# Designing a minibinder for a mycobacterial YbjN domain protein

The surface covered by this binder is mostly β-strand, with hydrophobic side chains lying among charged ones and a few loop residues at the edges. It belongs to a YbjN domain-containing protein from Mycobacteriaceae. The binder is a helical miniprotein of 84 residues that meets this surface with helices 1 and 3.

Target sequence: MATLADRLAAVLAEVLAVDSEPDGALTVRHDGTLASLRVVPIADDLELVSLTQILGWDLPLTMTLRQRAAEQADLSQLGTVTLVEKDAESADAMLRYNFPGTGLTDDALRTLVLLVLAKGVDIRGVLTG

Starting binder: DDLEEALKLRDIAIKKAKKKYKIVKKAFDNSDSDSDSDIFDFFNDPNFNSSNYDDLLKDLIKFFDDFFFVFEYQIFRARYERRR

Computed backbone of the complex, before any changes:
């Protein structure tokens, strides 16, 4: 039976361009966003899929950005919206989603990841619009 | 440089998460009739404060959501900088 990491790479490659990283992470592009997915084996019966989607690099750190990011973080049910403040004038924005992938079917993996990535695209639109 | 350091720190954090998960899981499996009185102080970690297995998974996911992200972000940013 294929590993969760192999299954994840295969289902994503069906619909996205996927690059493999030396540490096992998968880098994908989706509608102007860039995301990294990795399988974290916590135990034999628990493997987490860790998804990090960049919604914007080097965004102007304004009160508007802070307010919008906080509102999106409060509204989000699929993932966590975070600003990483690089200095007083600049931040990166990301959506992160971590979920147990052990036992999910290929269809469930594909659907869940695509739903999260689509949400990230919507949030990017709110943050940068 | 920053990429190699971030990879090392992430590995350390994952090893800590694995260890805490294993200890709590073993304690749950061994003391399901008397679990609240025998749980080790590992639940005093603000990132792993659960006293039962169902809450352990939620706390583990919350740990990854709230604190672990720094390492994943640093790795991703470093890769992006190297490739643009």
């Amino acid at each position: 039976m294929a590993t969760l990491a192999d299954r994840l790479a295969a289902v994503l490659a069906e619909v996205l361009a996927v690059d493999s990283e030396p540490d096992g992470a998968l880098t994908v592009r989706h509608d102007g966003t860039l995301a990294s997915l990795r399988v974290v084996p916590i135990a034999d019966d628990l493997e987490l899929v860790s998804l990090t989607q960049i919604l914007g690099w080097d965004l102007p750190l304004t009160m508007t950005l802070r307010q919008r990011a906080a509102e999106q973080a409060d509204l989000s049910q699929l993932g966590t919206v975070t600003l990483v403040e690089k200095d007083a004038e600049s931040a990166d924005a990301m959506l992160r989603y971590n979920f147990p992938g052990t036992g999910l079917t290929d269809d469930a993996l594909r659907t869940l990841v695509l739903l999260v990535l689509a949400k990230g695209v919507d949030i990017r639109g709110v943050l940068t619009g | 440089d920053d990429l190699e350091e971030a990879l090392k720190l992430r590995d350390i954090a994952i090893k800590k998460a694995k260890k805490k998960y294993k200890i709590v899981k073993k304690a749950f499996d061994n003391s399901d009739s008397d679990s609240d009185s025998d749980i080790f102080d590992f639940f005093n970690d603000p990132n792993f404060n659960s006293s039962n297995y169902d809450d352990l998974l939620k706390d583990l996911i919350k740990f990854f959501d709230d604190f672990f992200f720094v390492f994943e972000y640093q790795i991703f940013r470093a890769r992006y900088e190297r490739r643009r």

All structures and binding effects described here come from computation, not from measurement. Every substitution is in the binder, and each mutant is built from and compared with the reference, meaning the best design up to that point.

1. What does F76->I do in helix 3? Result: predicted affinity rises. The phenylalanine lies against target L34, A35, S36, T52 and I54. Isoleucine gives up the first two, keeps the others and reaches target W57. A compact, branched hydrophobic side chain seems to fit this part of the sheet better than a flat ring. The mutant becomes the reference.

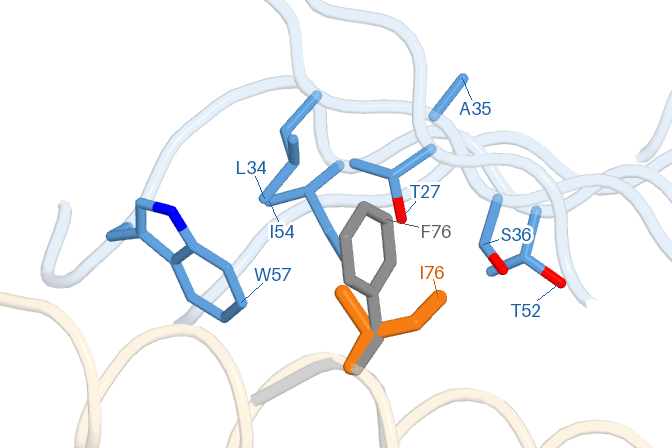
F76->I beside target L34, S36, T52, I54 and W57, with the old side chain in gray, the new one in orange and target residues in blue. Each close-up shows one of several predicted models, with close polar atoms joined by dashes; the discussion ignores those that don't recur across predictions.

2. How do D66->I and F69->H fare together in helix 3? Result: the modelled interaction gets weaker. Binder D66 only grazes target R96, and isoleucine finds no lasting partner. At position 69, histidine keeps target M94 and R96 but loses T82. Elsewhere, binder K18 loses its hydrogen bond to the backbone of target P41, and binder F64 parts from target N98. Either substitution could be responsible, and neither is kept.

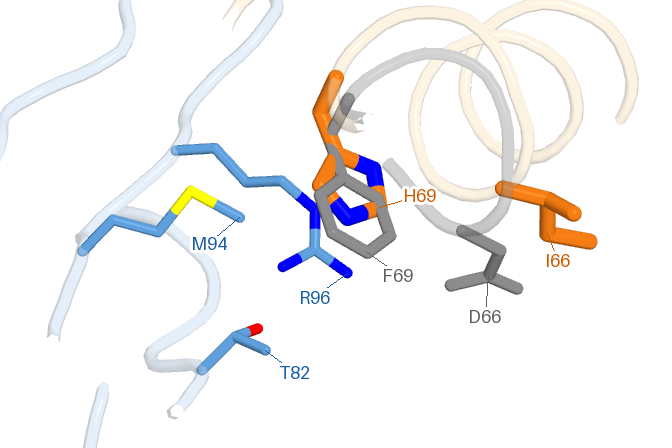
D66->I and F69->H, shown with target T82, M94 and R96.

3. What happens with K18->R in helix 1 and Y73->R in helix 3? Result: predicted affinity falls sharply. Arginine at 18 repeats the lysine's contacts with target P41 and I42. Binder Y73 rests on target I54, V84 and M94 and hydrogen-bonds to D92. Arginine there forms a salt bridge with D92, but loses I54 and brings positive charge close to target K86. Binder E72 also loses its salt bridge to target R38. Position 73 is the likelier culprit, though the pair cannot prove it. The reference is unchanged.

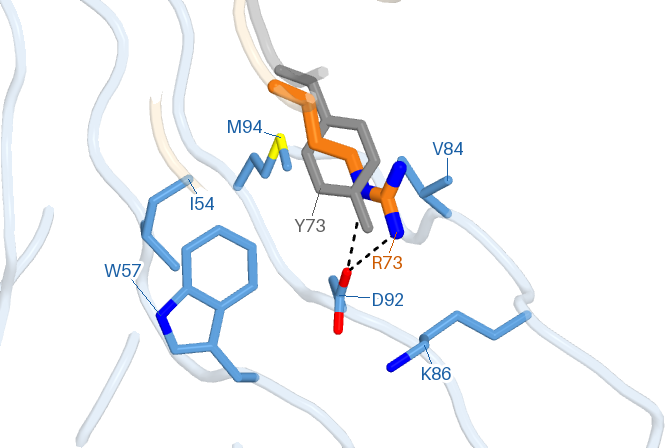
Y73->R among target I54, V84, K86, D92 and M94.

4. What is the effect of A17->T in helix 1 with Y80->W in helix 3? Result: the predicted effect is positive. Threonine reaches target I42, with which the smaller alanine has no stable contact. Tryptophan stays against target W57 and lets go of L34. The surroundings shift too: binder Y21 gains target D45 and binder I61 gains target L48 and P100, while binder L60 and F64 leave I42 and binder K18 loses its backbone hydrogen bond. Extra cover for I42 or a broader ring against W57 may help, but the credit cannot be divided. Both substitutions carry forward.

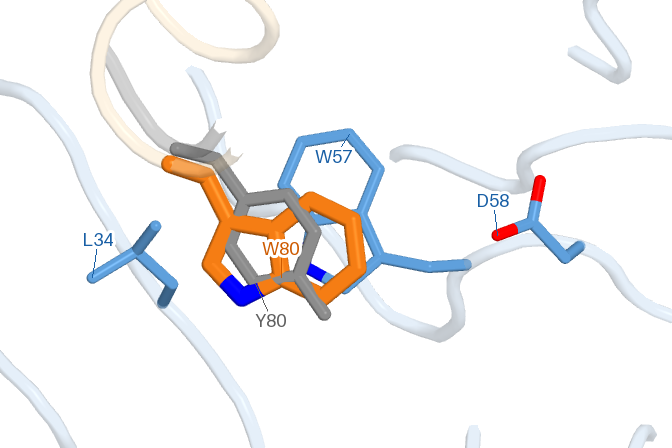
Y80->W next to target L34, W57 and D58.

5. How does the binder respond to F48->V in a loop and F69->H in helix 3? Result: the modelled interaction gets stronger. Neither residue at binder position 48 holds a contact with the target, and histidine at 69 keeps target R96 while losing M94. These contacts do not explain the gain. F69->H also appears in the weaker mutant 2, so its partner substitution or the background seems to matter. This pair joins the reference.

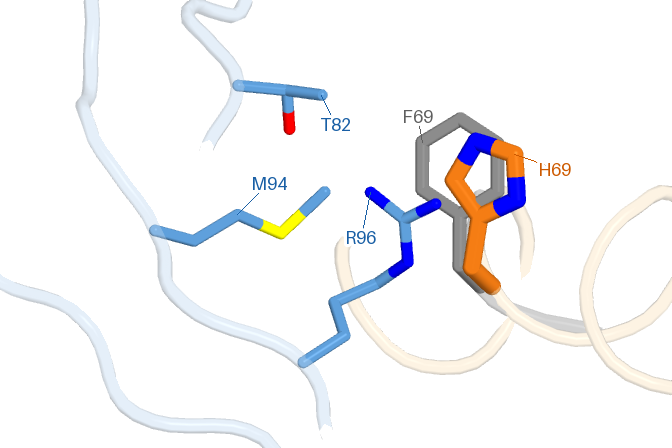
F69->H near target T82, M94 and R96.

6. What comes of D2->E and I14->V, both in helix 1? Result: predicted affinity is about level. Position 2 stays clear of the target with either acid, and valine touches target V40 just as isoleucine does. The mutant is not adopted.

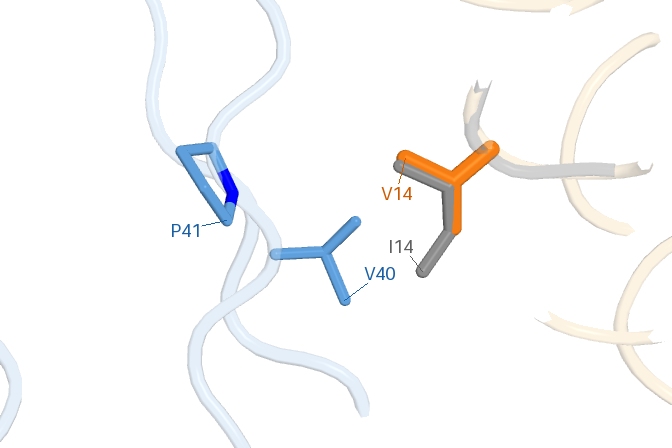
I14->V beside target V40 and P41.

7. What do Y73->R and R77->K do together in helix 3? Result: the predicted effect is strongly negative. Arginine at 73 again trades the hydrogen bond with target D92 for a salt bridge. Binder R77 lies against target W57 and forms salt bridges with D58 and D92, whereas lysine loses those bridges and remains near the like charge of target K86. Its shorter reach and single amino group probably cannot replace arginine's broad guanidinium. Contacts gained elsewhere, including a salt bridge from binder E72 to target R38, do not compensate. Both substitutions are dropped.

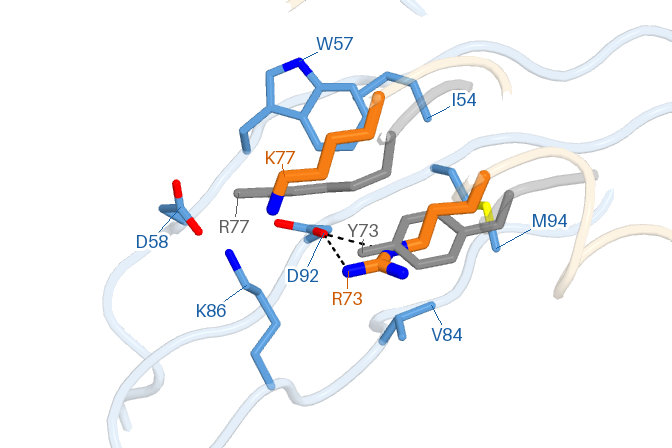
Y73->R and R77->K with target W57, D58, V84, K86, D92 and M94.

8. What does I14->V do by itself? Result: the modelled interaction is essentially unchanged. The contact with target V40 survives, so isoleucine's extra carbon appears to add little. The reference retains I14.

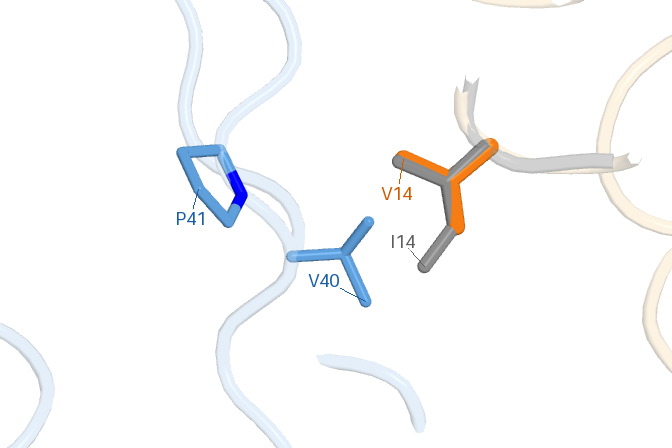
I14->V facing target V40 and P41.

9. How do F64->Y and Y73->R combine in helix 3? Result: predicted affinity falls a long way. Binder F64 sits against target V40, L48 and N98. Tyrosine keeps these and adds a hydrogen bond to target S50, while arginine at 73 again pairs with target D92. However, binder F68 loses target V40, binder Y21 loses target D45, and binder R77 draws away from target K86. New polar bonds evidently do not guarantee a better prediction, and the mutant is set aside.

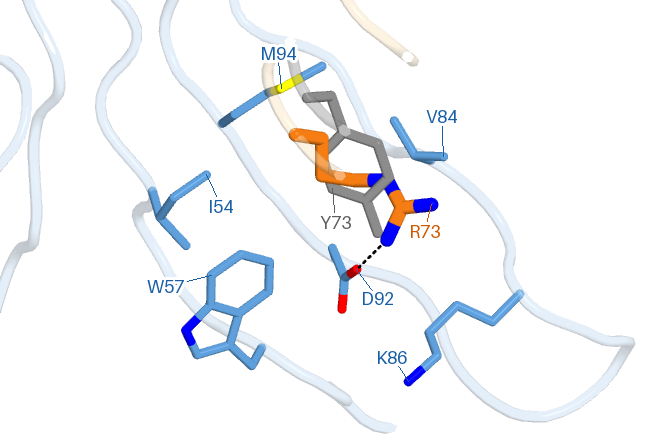
Y73->R, with target V84, K86, D92 and M94 around it.

10. What follows from K18->R in helix 1 and I61->L in helix 3? Result: the modelled interaction gets much weaker. Arginine restores the hydrogen bond to the backbone of target P41. Binder I61 nestles against target L48, N98 and P100, but leucine holds none of them. Binder Y21 and L57 also lose target D45 and L46, respectively. Leucine is the same size as isoleucine but branches farther from the backbone, so shape may be the problem, although K18->R could contribute. Neither is retained.

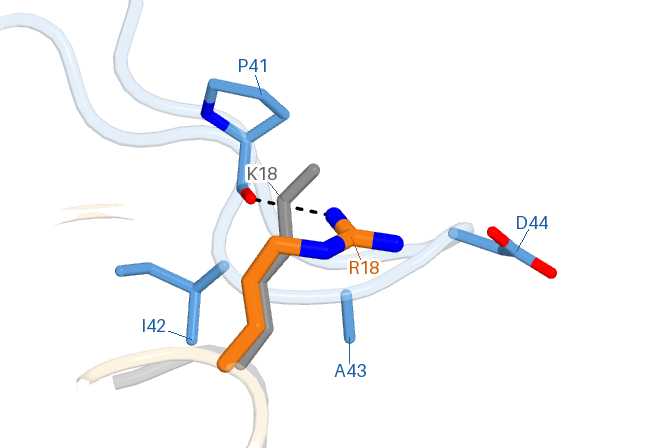
K18->R alongside target P41, I42, A43 and D44.

11. What about L7->M in helix 1? Result: the predicted effect is neutral. Both side chains lean against target D23 in a loop, a contact that seems to accept either shape. L7 stays in the reference.

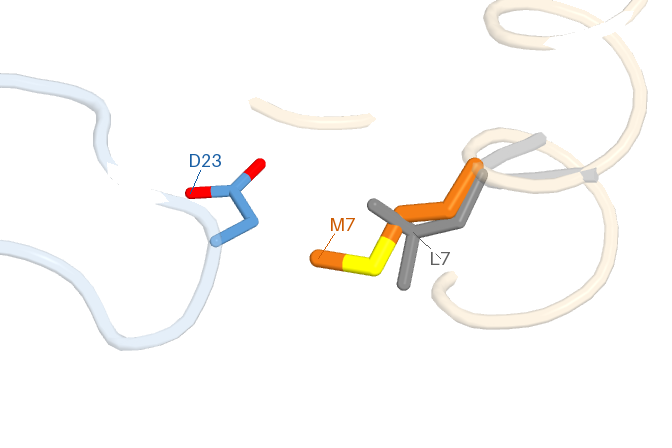
L7->M next to target D23.

12. What happens when K18->R accompanies F64->Y? Result: predicted affinity falls steeply. Arginine again bonds to the backbone of target P41, and tyrosine adds target S50 to the phenylalanine's contacts. Meanwhile binder F68 loses both V40 and S50 on the target, and binder Y21 loses target D45. The tyrosine may be crowding F68, a helical turn away. The pair is discarded.

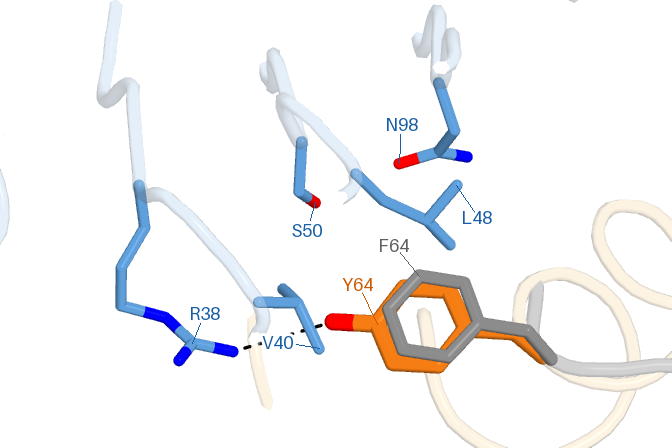
F64->Y amid target R38, V40, L48, S50 and N98.

13. What does F64->Y do alone? Result: the modelled interaction gets far weaker. The ring keeps target V40, L48 and N98, and the hydroxyl now hydrogen-bonds to target R38. Binder F68 and Y21 suffer the same losses as in mutant 12. This substitution is enough for a large predicted penalty, and could account for mutants 9 and 12. The added hydroxyl seems to disturb neighboring packing whichever partner it finds. F64 remains.

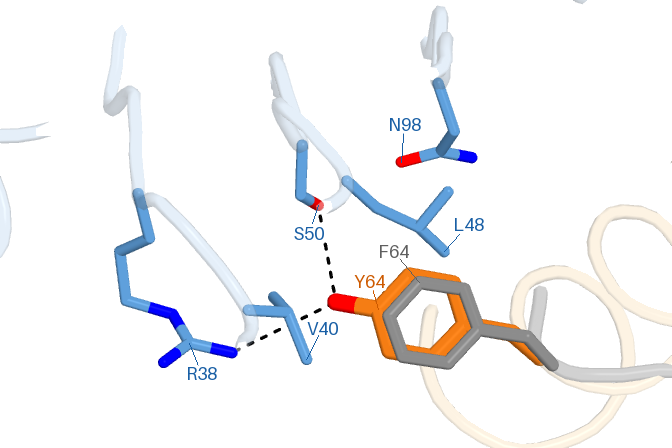
F64->Y on its own, with target R38, V40, L48, S50 and N98.

14. How does L57->N play out in helix 3? Result: a large negative effect is predicted. Leucine makes a hydrophobic contact with target L46, which asparagine hardly reaches. A polar amide is probably a poor cover for this nonpolar spot, and the leucine is kept.

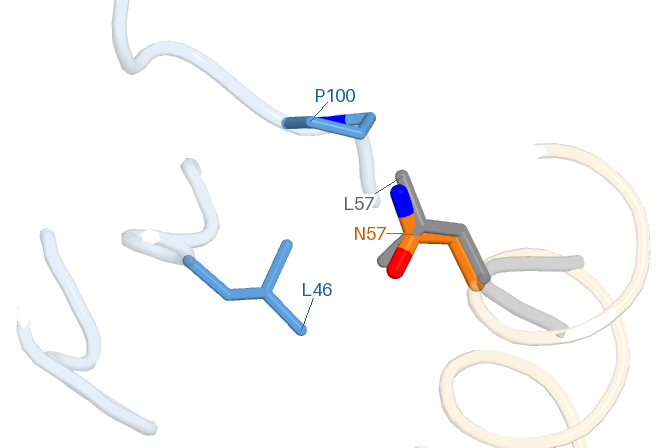
L57->N near target L46 and P100.

15. What is the effect of Y53->N, also in helix 3? Result: predicted affinity falls. Tyrosine only brushes target D45, and asparagine has no persistent target contact. So small a loss hardly explains the outcome, and the ring may instead support the binder's own structure. The reference keeps Y53.

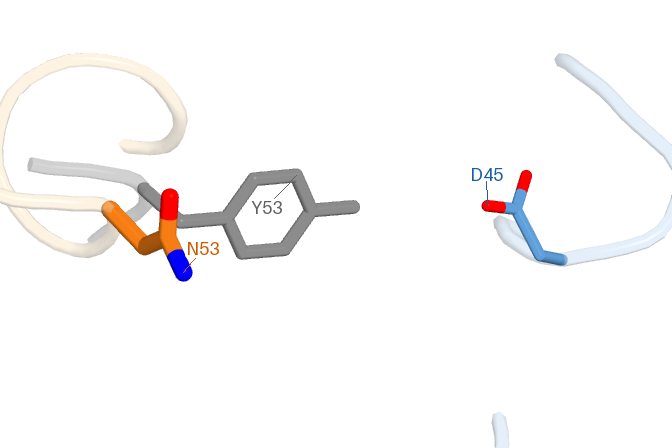
Y53->N beside target D45.

16. What do I61->E and Y73->F bring in helix 3? Result: the modelled interaction gets much weaker. The binder cannot be placed reliably, so the new contacts are unknown. Glutamate would put a charge where isoleucine meets target L48, N98 and P100, and phenylalanine lacks the hydroxyl that bonds to target D92. Either could be costly, and both are left behind.

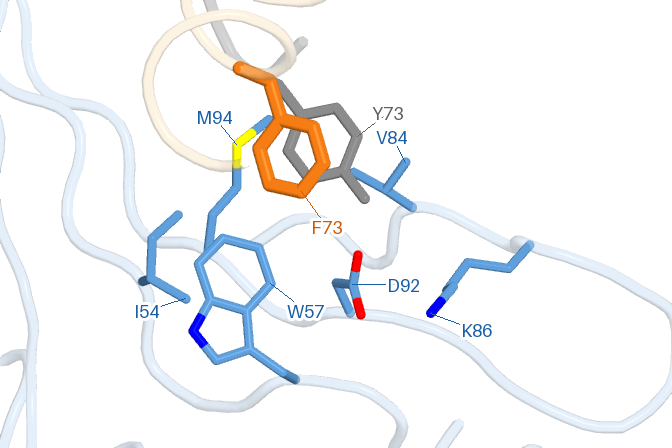
Y73->F, shown with target V84, K86, D92 and M94.

17. How do L7->I in helix 1 and R77->M in helix 3 turn out? Result: the predicted effect is heavily negative. Isoleucine loses touch with target D23. Methionine still meets target W57 but, being uncharged, cannot form salt bridges with D58 and D92. Binder I76 also slips off target I54 and W57. As in mutant 7, the lost salt bridges are a plausible cause, though position 77 is not the only change. The reference stands.

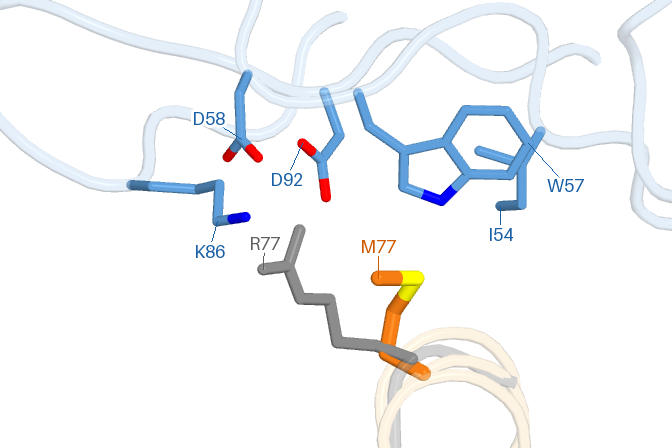
R77->M among target I54, W57, D58, K86 and D92.

18. What happens with F64->Y and D65->S in helix 3? Result: predicted affinity falls substantially. Binder D65 forms a salt bridge with target R96 and a hydrogen bond with N98, while serine offers only hydrogen bonds to both. Tyrosine keeps the phenylalanine's contacts, but binder F68 once more loses target V40 and S50. Since F64->Y is so costly alone, the serine's own effect is unclear. Neither is carried forward.

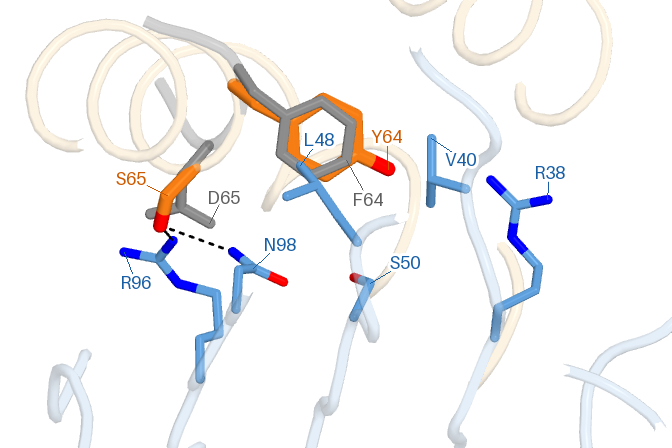
F64->Y and D65->S with target V40, L48, S50, R96 and N98.

The best design overall is mutant 5, which carries A17->T, F48->V, F69->H, F76->I and Y80->W. It is predicted to bind far better than the starting design, and its interface is modelled with confidence.

Final binder: DDLEEALKLRDIAIKKTKKKYKIVKKAFDNSDSDSDSDIFDFFNDPNVNSSNYDDLLKDLIKFFDDFFHVFEYQIIRARWERRR

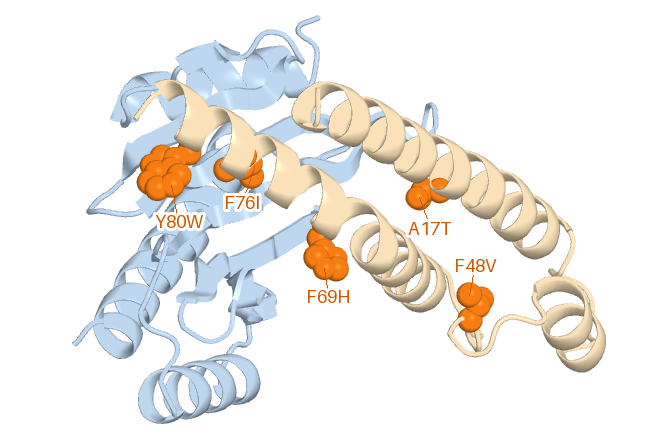
The final complex, with the target in pale blue, the binder in pale orange and side chains that differ from the start as orange spheres.

For this target, the predictions favor well-fitted hydrophobic side chains along helix 3. Binder L57 covers target L46, I61 meets target L48 and P100, and F64 and F68 share target V40. Further along, isoleucine is preferred to phenylalanine at binder position 76, against target T52, I54 and W57. Helix 1 covers target V40 and I42 through I14, T17, K18 and Y21, with valine tolerated at 14 and methionine at 7.

Around that core, the favored designs keep binder Y73 bonded to target D92, R77 bridging target D58 and D92, and D65 paired with target R96. Binder R10, R79 and R83 complement the acidic edge at target E21 and D23. T17, V48, H69 and W80 belong to the best design, but their benefits are seen only in pairs.

The clearest substitutions to avoid are tyrosine at binder position 64 and asparagine at 57 or 53, each unfavorable by itself. Replacing I61, Y73 or R77, or putting arginine at 18, also accompanies large predicted losses, though always alongside another change. Throughout, the predictions favor preserving the existing packing over adding a polar bond that disrupts it.